# Shaping a nanobody against a bacterial plasmid stabilization protein

The surface this binder covers is made of two helices and a short neighboring strand on the target, a bacterial plasmid stabilization protein. The binder is a 126-residue nanobody, numbered sequentially rather than by an antibody scheme. All structures and binding outcomes here are computed, and none is measured.

Target: MNIRLLEPAQTELDGAIEWYASQAPGLGQAFLLETLKTLKLISQFPNAWHPLSPTLRRCRLNRFPYSIIYSADESDLLVIAVAHQHRKPQYWKNRVQAR

Starting nanobody: QVQLVESGGGLVQAGDSLRLSCAASGRTFSIHSMAWFRQAPGKEREFVAAITLSSGRTYYADSVRGRFTISKDNAKNTVNLRMNSLKSEDTAIYYCAASTTRNISLIFDPEAYDYWGQGTQVTVSS

The two are predicted to dock like this:
Amino acid sequence: MNIRLLEPAQTELDGAIEWYASQAPGLGQAFLLETLKTLKLISQFPNAWHPLSPTLRRCRLNRFPYSIIYSADESDLLVIAVAHQHRKPQYWKNRVQAR
Amino acid sequence: QVQLVESGGGLVQAGDSLRLSCAASGRTFSIHSMAWFRQAPGKEREFVAAITLSSGRTYYADSVRGRFTISKDNAKNTVNLRMNSLKSEDTAIYYCAASTTRNISLIFDPEAYDYWGQGTQVTVSS
């Protein structure tokens, strides 16, 4: 399964890594590694996580107050957001557009 | 175009230290991260350490954390790997690599690195 991040999701991931790296040595890498582990779990079990809509799901990180908002089909995992729990609910809603 | 040249490899005894250097030349403004990978005979190339050039954030494989230190010298476009407390398991060809992607989720993935040096041999005898 191919993992892709929308540009805003990539920006969120990068920003979180930099923020945690500024807080303690090694913490930015710990956030990245847990994010990658979570994406791997999503790839293995794409339908196991909390549904948000017919096409969107949420998977929480264990050690950080973040969730992966994603859409998956048989070949692709698309990360819509790397969302902090204190952000406005569904602030990423407009990133997914109907044609 | 970017060229990467490693130096500093050699034969050392277990417990010794060694410093590798990687000099980058060419269109270096396009590089966002640099890394060291290594490959032992019969094994896959594995991640060792990386540094982001703008922020200076560092990343390490678990097997080298606490023993190896990656650093950059902005004035010389050089990235260094100081390897302390070397073990026989550290024996490998060490490759410098550079990536033009800003996507940090790929920092451990050798496929995300666009430019590679020729490698320098590090041999640690017991």

Each step makes several swaps in the working design, the best nanobody so far. Swapped residues are always the binder's, mostly in its CDR2 and CDR3 loops.

## Step 1

Q: The starting nanobody has no reliable placement on the target, so CDR2's T58 and Y59 have no known partners. Is predicted binding lower or higher after T58→V + Y59→A?

A: Lower. Removing a hydroxyl and an aromatic ring leaves the binder still unplaced, so contacts cannot explain the drop. The start remains the working design.

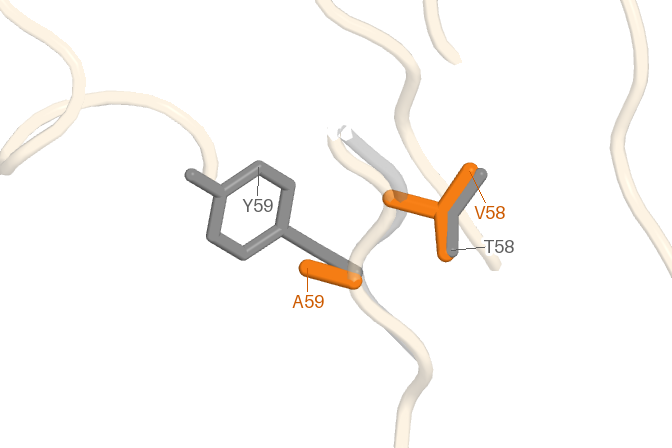
T58→V + Y59→A, with the old binder overlaid on the new pose; close-ups show old side chains gray, new ones orange and target residues blue, though none is near enough here. Each close-up shows one of several predicted models, with close polar atoms joined by dashes; some don't hold up in repeat predictions, and the text doesn't count them.

## Step 2

Q: Neither R57 in CDR2 nor R102 in CDR3 has an assignable contact. Is the R57→S + R102→H variant predicted to bind less well than the working design?

A: No, far better binding is predicted, and both swaps are kept. A credible complex appears, with S57 hydrogen bonding to target E18 and H102 grazing target D14. A small serine may let CDR2 approach the helix where a long arginine could not, but the two effects are not separable.

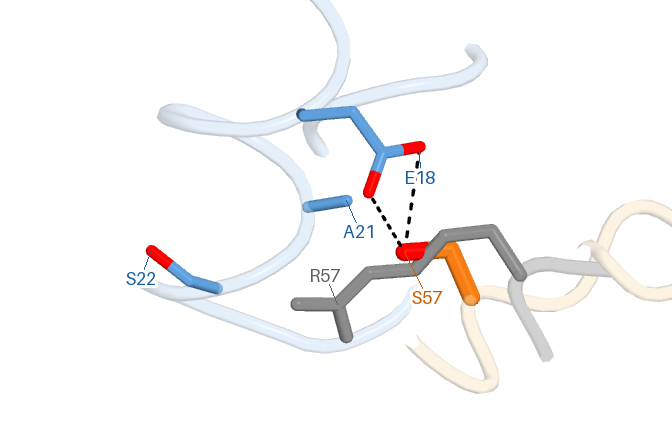
R57→S beside target E18, A21 and S22.

## Step 3

Q: In CDR3, N103 rests on target Q10, and A112 makes no lasting contact. I104 lies against target I17 and E18 while its backbone bonds to D14. Does N103→D + I104→T + A112→G strengthen predicted binding?

A: No, it gets much weaker, and the swaps are dropped. The binder loses its defined placement. A glycine might loosen the loop just as its contacts change, but no single swap can be blamed.

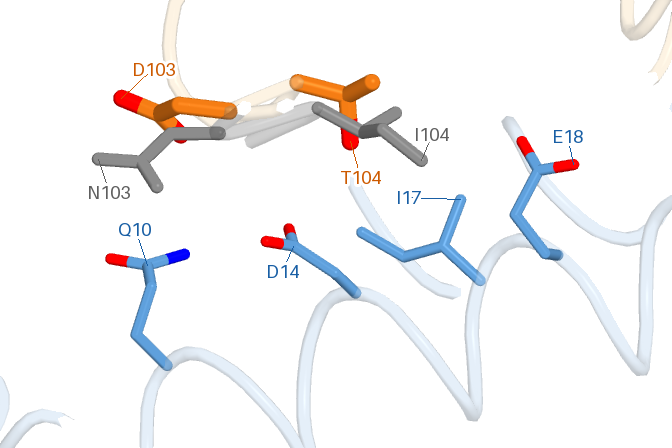
N103→D + I104→T, overlaid on the earlier pose near target Q10, D14, I17 and E18.

## Step 4

Q: S57 bonds to target E18, S99 in CDR3 has no stable partner, and N103 leans on target Q10. Does S57→N + S99→A + N103→D undermine the working design's modelled binding?

A: Yes, severely, so the design stays as it was. No trustworthy complex forms. The larger asparagine may fit poorly where serine meets E18, though the other swaps could contribute.

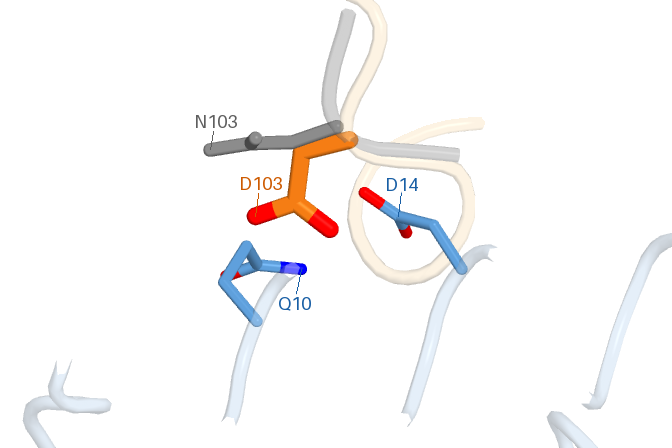
N103→D, overlaid on the earlier pose beside target Q10 and D14.

## Step 5

Q: In CDR2, T52 brushes target E18, while Y59 bonds to it and covers I17 and Q29. N103 meets target Q10. Is computed binding lower or higher after T52→S + Y59→W + N103→Y?

A: Much lower, and nothing carries forward. The binder's position becomes uncertain. Bulkier rings at 59 and 103 may crowd the helices.

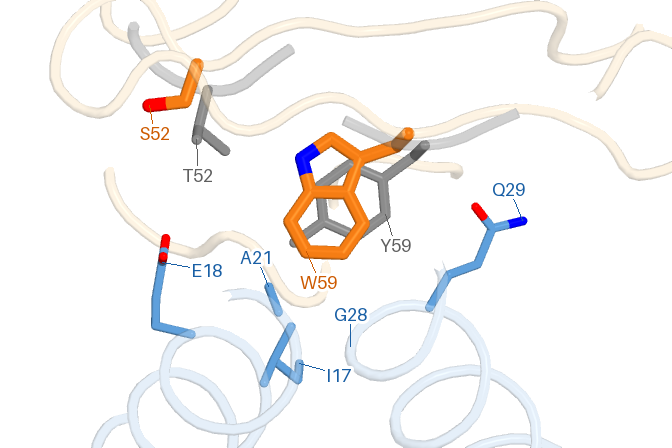
T52→S + Y59→W near target I17, E18, A21 and Q29.

## Step 6

Q: S57 bonds to target E18, and I104 touches D14, I17 and E18. CDR3's F108 nestles among target Q29, L32, L33 and L36. Is the S57→F + I104→V + F108→S variant expected to bind less well?

A: Yes, far weaker binding is expected, and the variant is discarded. It has no dependable pose. Serine probably leaves the leucine patch uncovered, while phenylalanine at 57 cannot offer E18 a side-chain hydrogen bond.

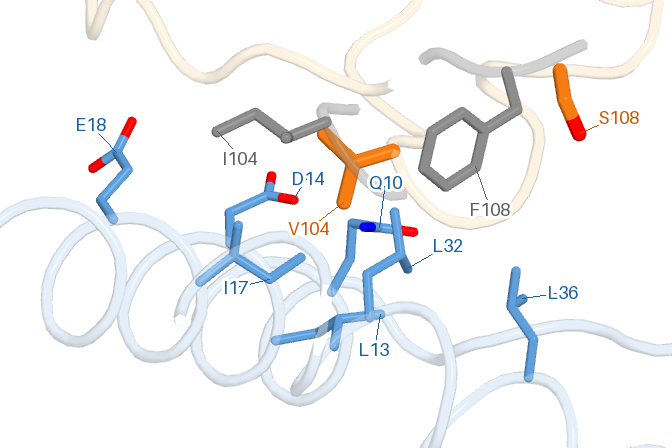
I104→V + F108→S near target D14, I17, E18, L32 and L36.

## Step 7

Q: T52 only skims target E18, as H102 does D14. CDR3's S105 bonds to target Q10 and sits against L13. Does T52→P + H102→V + S105→R strengthen modelled binding?

A: No, it weakens sharply, so the working design stands. The binder no longer settles in one place. Arginine may bring a long, charged side chain into leucine-rich surroundings, and proline could distort CDR2.

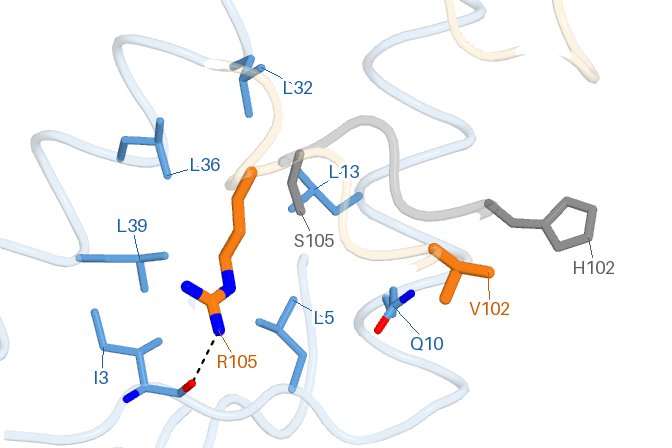
H102→V + S105→R near target I3, L5, Q10, L13 and L36.

## Step 8

Q: H102 lightly touches target D14, I104 meets D14, I17 and E18, and S105 meets Q10 and L13. Does H102→R + I104→T + S105→I undermine what the working design is predicted to do well?

A: No, it builds on it with a large predicted gain and becomes the working design. The restored R102 forms salt bridges with target E7 and D14, bonds to T11 and lies along Q10. T104 hydrogen bonds to target Q10 and D14 and touches L32. I105 packs against target I3, L5, L36 and L39.

In CDR2, Y59 gains contact with target L32, while S55, S57 and Y59 all lose their hydrogen bonds to E18. The trade likely pays because CDR3 now matches charge to charge and hydrophobe to hydrophobe. I104→T was also in step 3's losing variant, so the credit belongs to the combination.

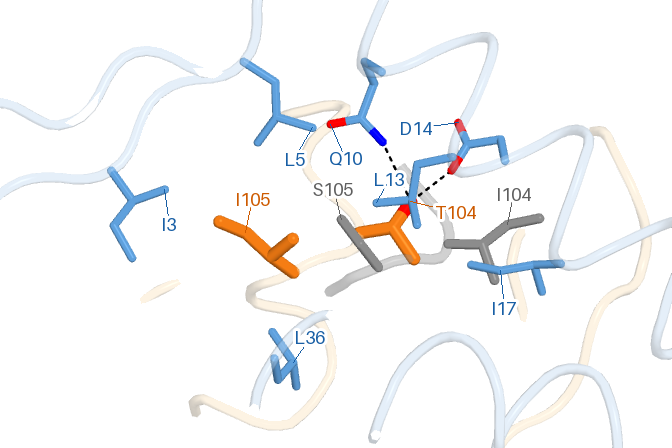
I104→T + S105→I near target I3, L5, Q10, D14 and L36.

## Step 9

Q: Y59 covers target I17, Q29 and L32, R102 pairs with E7 and D14, and N103 grazes L5 and Q10. Is predicted binding lower or higher after Y59→L + R102→K + N103→Y?

A: Far lower, and the swaps are set aside. No convincing complex remains. Lysine keeps the charge but may not span both acids as arginine's broad tip does, and leucine lacks tyrosine's flat face.

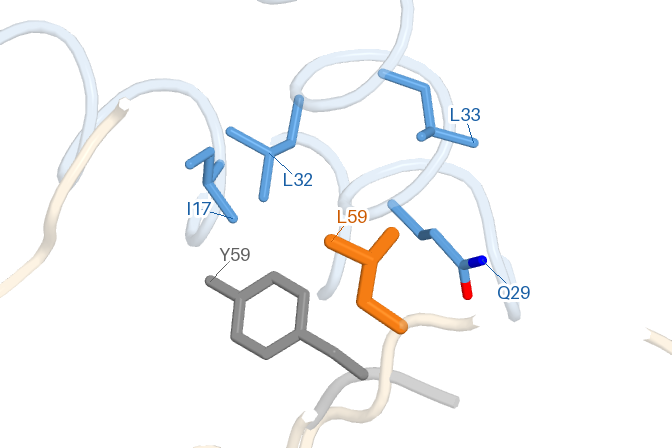
Y59→L beside target I17, Q29, L32 and L33.

## Step 10

Q: N103 is at the fringe of target L5 and Q10, T104 bonds to Q10 and D14, and I105 sits among I3, L5, L36 and L39. Is weaker binding predicted for N103→Q + T104→S + I105→E?

A: Yes, much weaker binding is predicted, so none is kept. The placement becomes unreliable. Glutamate is the likeliest cause, since burying a charge among hydrophobic side chains is costly.

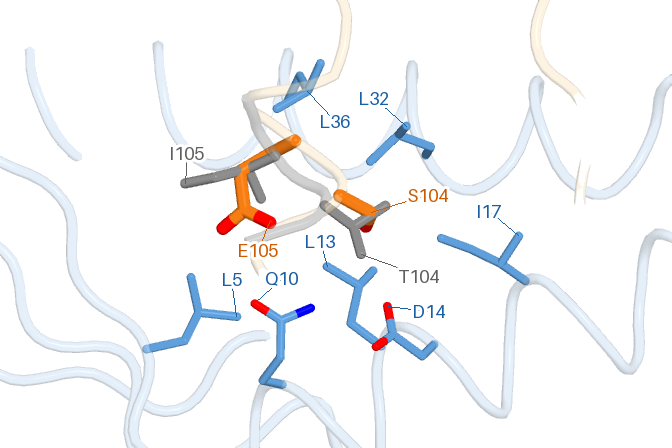
T104→S + I105→E, overlaid on the earlier pose near target L5, Q10, D14 and L36.

## Step 11

Q: R102 and T104 share target Q10 and D14, and F108 covers L32, L33 and L36. Does R102→Y + T104→H + F108→H strengthen computed binding?

A: No, it falls steeply, and the working design is unchanged. The model cannot place this variant with confidence. Tyrosine cannot form salt bridges, and histidine is probably too bulky at 104 and too polar at 108.

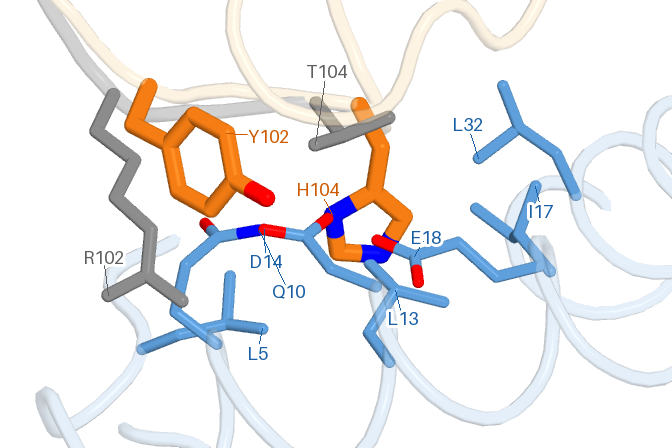
R102→Y + T104→H, overlaid on the earlier pose near target Q10, D14, I17 and L32.

## Step 12

Q: R102 holds target E7 and D14, while I105 and F108 flank target L36. Does R102→N + I105→F + F108→M undermine predicted binding?

A: Yes, heavily, and the variant is dropped. It finds no clear pose. Positions 105 and 108 remain hydrophobic, so either their shape matters, or losing the charge at 102 is enough, or both.

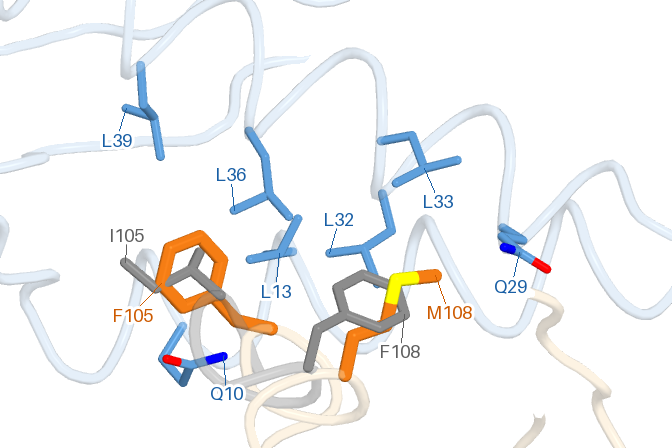
I105→F + F108→M near target L13, L32, L33, L36 and L39.

## Step 13

Q: T104 bonds to target Q10 and D14 and touches L32, which F108 also covers. Is modelled binding lower or higher after T104→R + F108→W?

A: Much lower, so neither swap stays. The complex is no longer well defined. Arginine could in principle pair with D14, but both replacements are larger and may overfill the space between the helices.

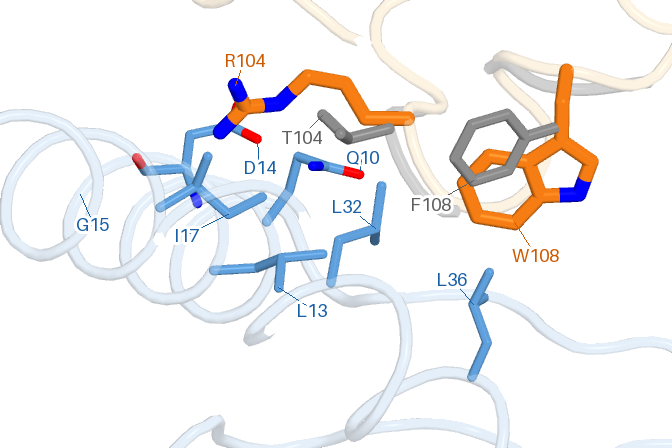
T104→R + F108→W, overlaid on the earlier pose near target Q10, D14, L32 and L36.

## Step 14

Q: CDR2's S55 rests on target E18, R102 bridges E7 and D14, and CDR3's I107 just reaches L32. Is the S55→G + R102→Q + I107→T variant expected to bind less well?

A: Yes, far weaker binding is expected, and the swaps are rejected. The binder is left without a firm placement. Glutamine can hydrogen bond but has no charge, so lost salt bridges are a plausible cause.

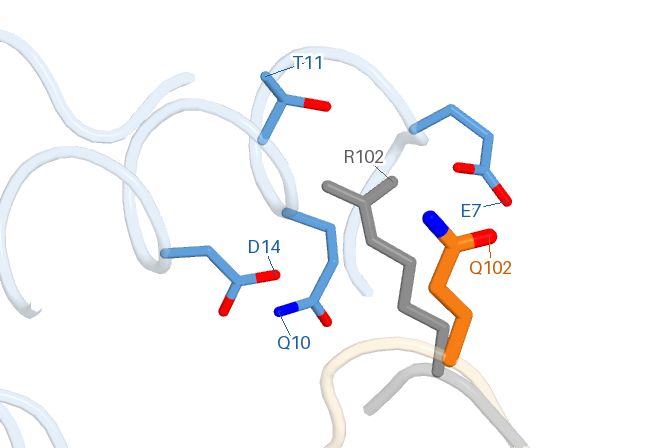
R102→Q, overlaid on the earlier pose beside target E7, Q10, T11 and D14.

## Step 15

Q: S99 and L106 in CDR3 have no consistent target partner, and N103 skims target L5 and Q10. Does S99→A + N103→D + L106→R strengthen predicted binding?

A: Yes, it does, and all three swaps enter the working design. R106 hydrogen bonds to the backbone of target I3, while A99 stays out of contact and D103 brushes Q10. The added link to the strand may explain the gain, although it is not tested alone. S99→A and N103→D also appeared in step 4, which suggests that S57→N or the earlier CDR3 was the trouble there.

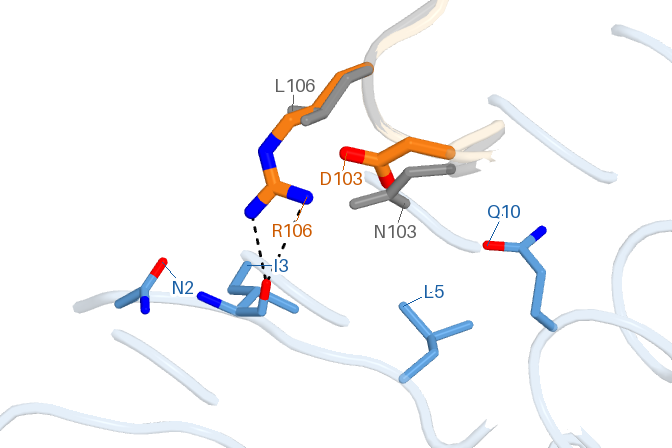
N103→D + L106→R near target N2, I3, L5 and Q10.

## Step 16

Q: D103 grazes target Q10, and T104 bonds to Q10 and D14 while touching L32. Does D103→S + T104→N undermine the working design's computed binding?

A: Yes, greatly, and the swaps are dropped, though the binder keeps a defined pose. S103 still grazes Q10. N104 retains the bond to D14 but loses Q10 and L32, and R106 lets go of target I3. Threonine's compact pairing of hydroxyl and methyl probably serves polar and nonpolar neighbors together, helping to position the loop.

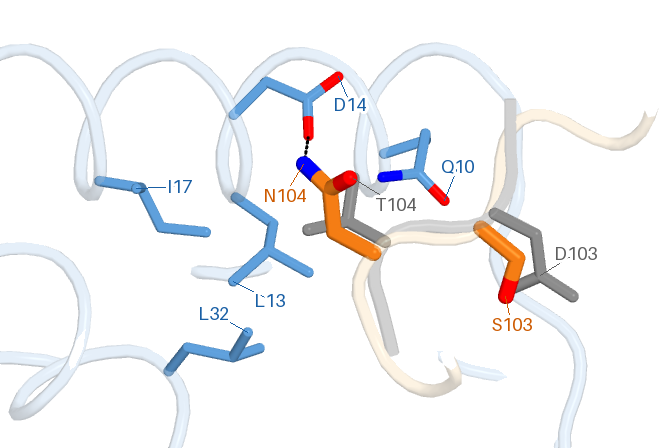
D103→S + T104→N near target Q10, D14 and L32.

## Step 17

Q: Y59 lies on target I17, Q29 and L32, D103 brushes Q10, and T104 meets Q10, D14 and L32. Is predicted binding lower or higher after Y59→S + D103→H + T104→Y?

A: Far lower, and the working design stands. No reliable complex emerges. The variant likely leaves a gap at 59 while forcing a ring into the tight space at 104.

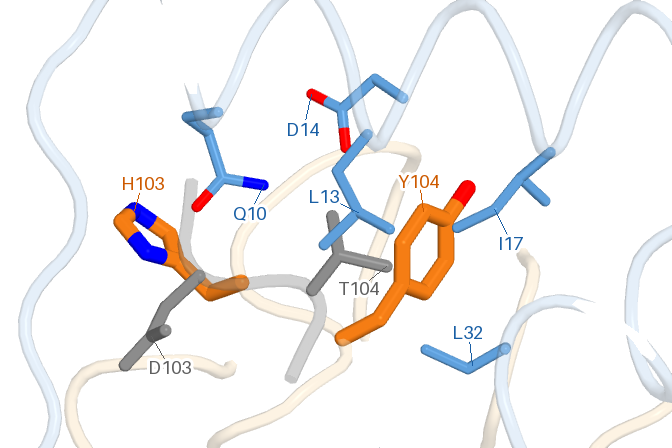
D103→H + T104→Y near target Q10, D14, I17 and L32.

## What the target wants

The best design comes from step 15 and differs from the start by R57→S + S99→A + N103→D + I104→T + S105→I + L106→R. Its interface is modelled with confidence, and its predicted binding is far better than the start's.

Final nanobody: QVQLVESGGGLVQAGDSLRLSCAASGRTFSIHSMAWFRQAPGKEREFVAAITLSSGSTYYADSVRGRFTISKDNAKNTVNLRMNSLKSEDTAIYYCAAATTRDTIRIFDPEAYDYWGQGTQVTVSS

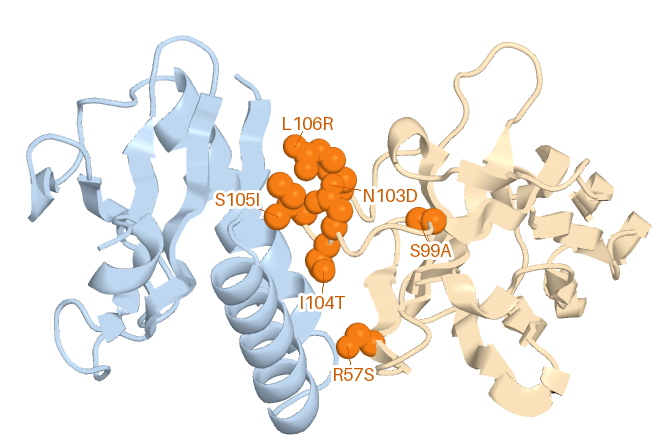
The final complex, with the target pale blue, the binder pale orange and side chains that differ from the start as orange spheres.

The predictions favor a CDR3 that serves both an acidic helix face and the hydrophobic patch beside it. They favor arginine at 102 for target E7 and D14, and a small, polar threonine at 104 for Q10 and D14. The patch suits isoleucine at 105, against target I3, L5, L36 and L39, and phenylalanine at 108, against L32, L33 and L36. Arginine at 106 adds a bond to the strand's backbone.

Outside CDR3, the models favor tyrosine at 59 across target I17, Q29 and L32, with a small serine at 57. Binder S55 rests on target E18, and framework R65 and the Y60 backbone bond to target Q29.

The predictions disfavor charge at 105, bulk at 104, polar residues at 108, and replacing Y59 or, once T104 and I105 are present, R102. Because swaps always come in groups, these preferences are inferred rather than isolated.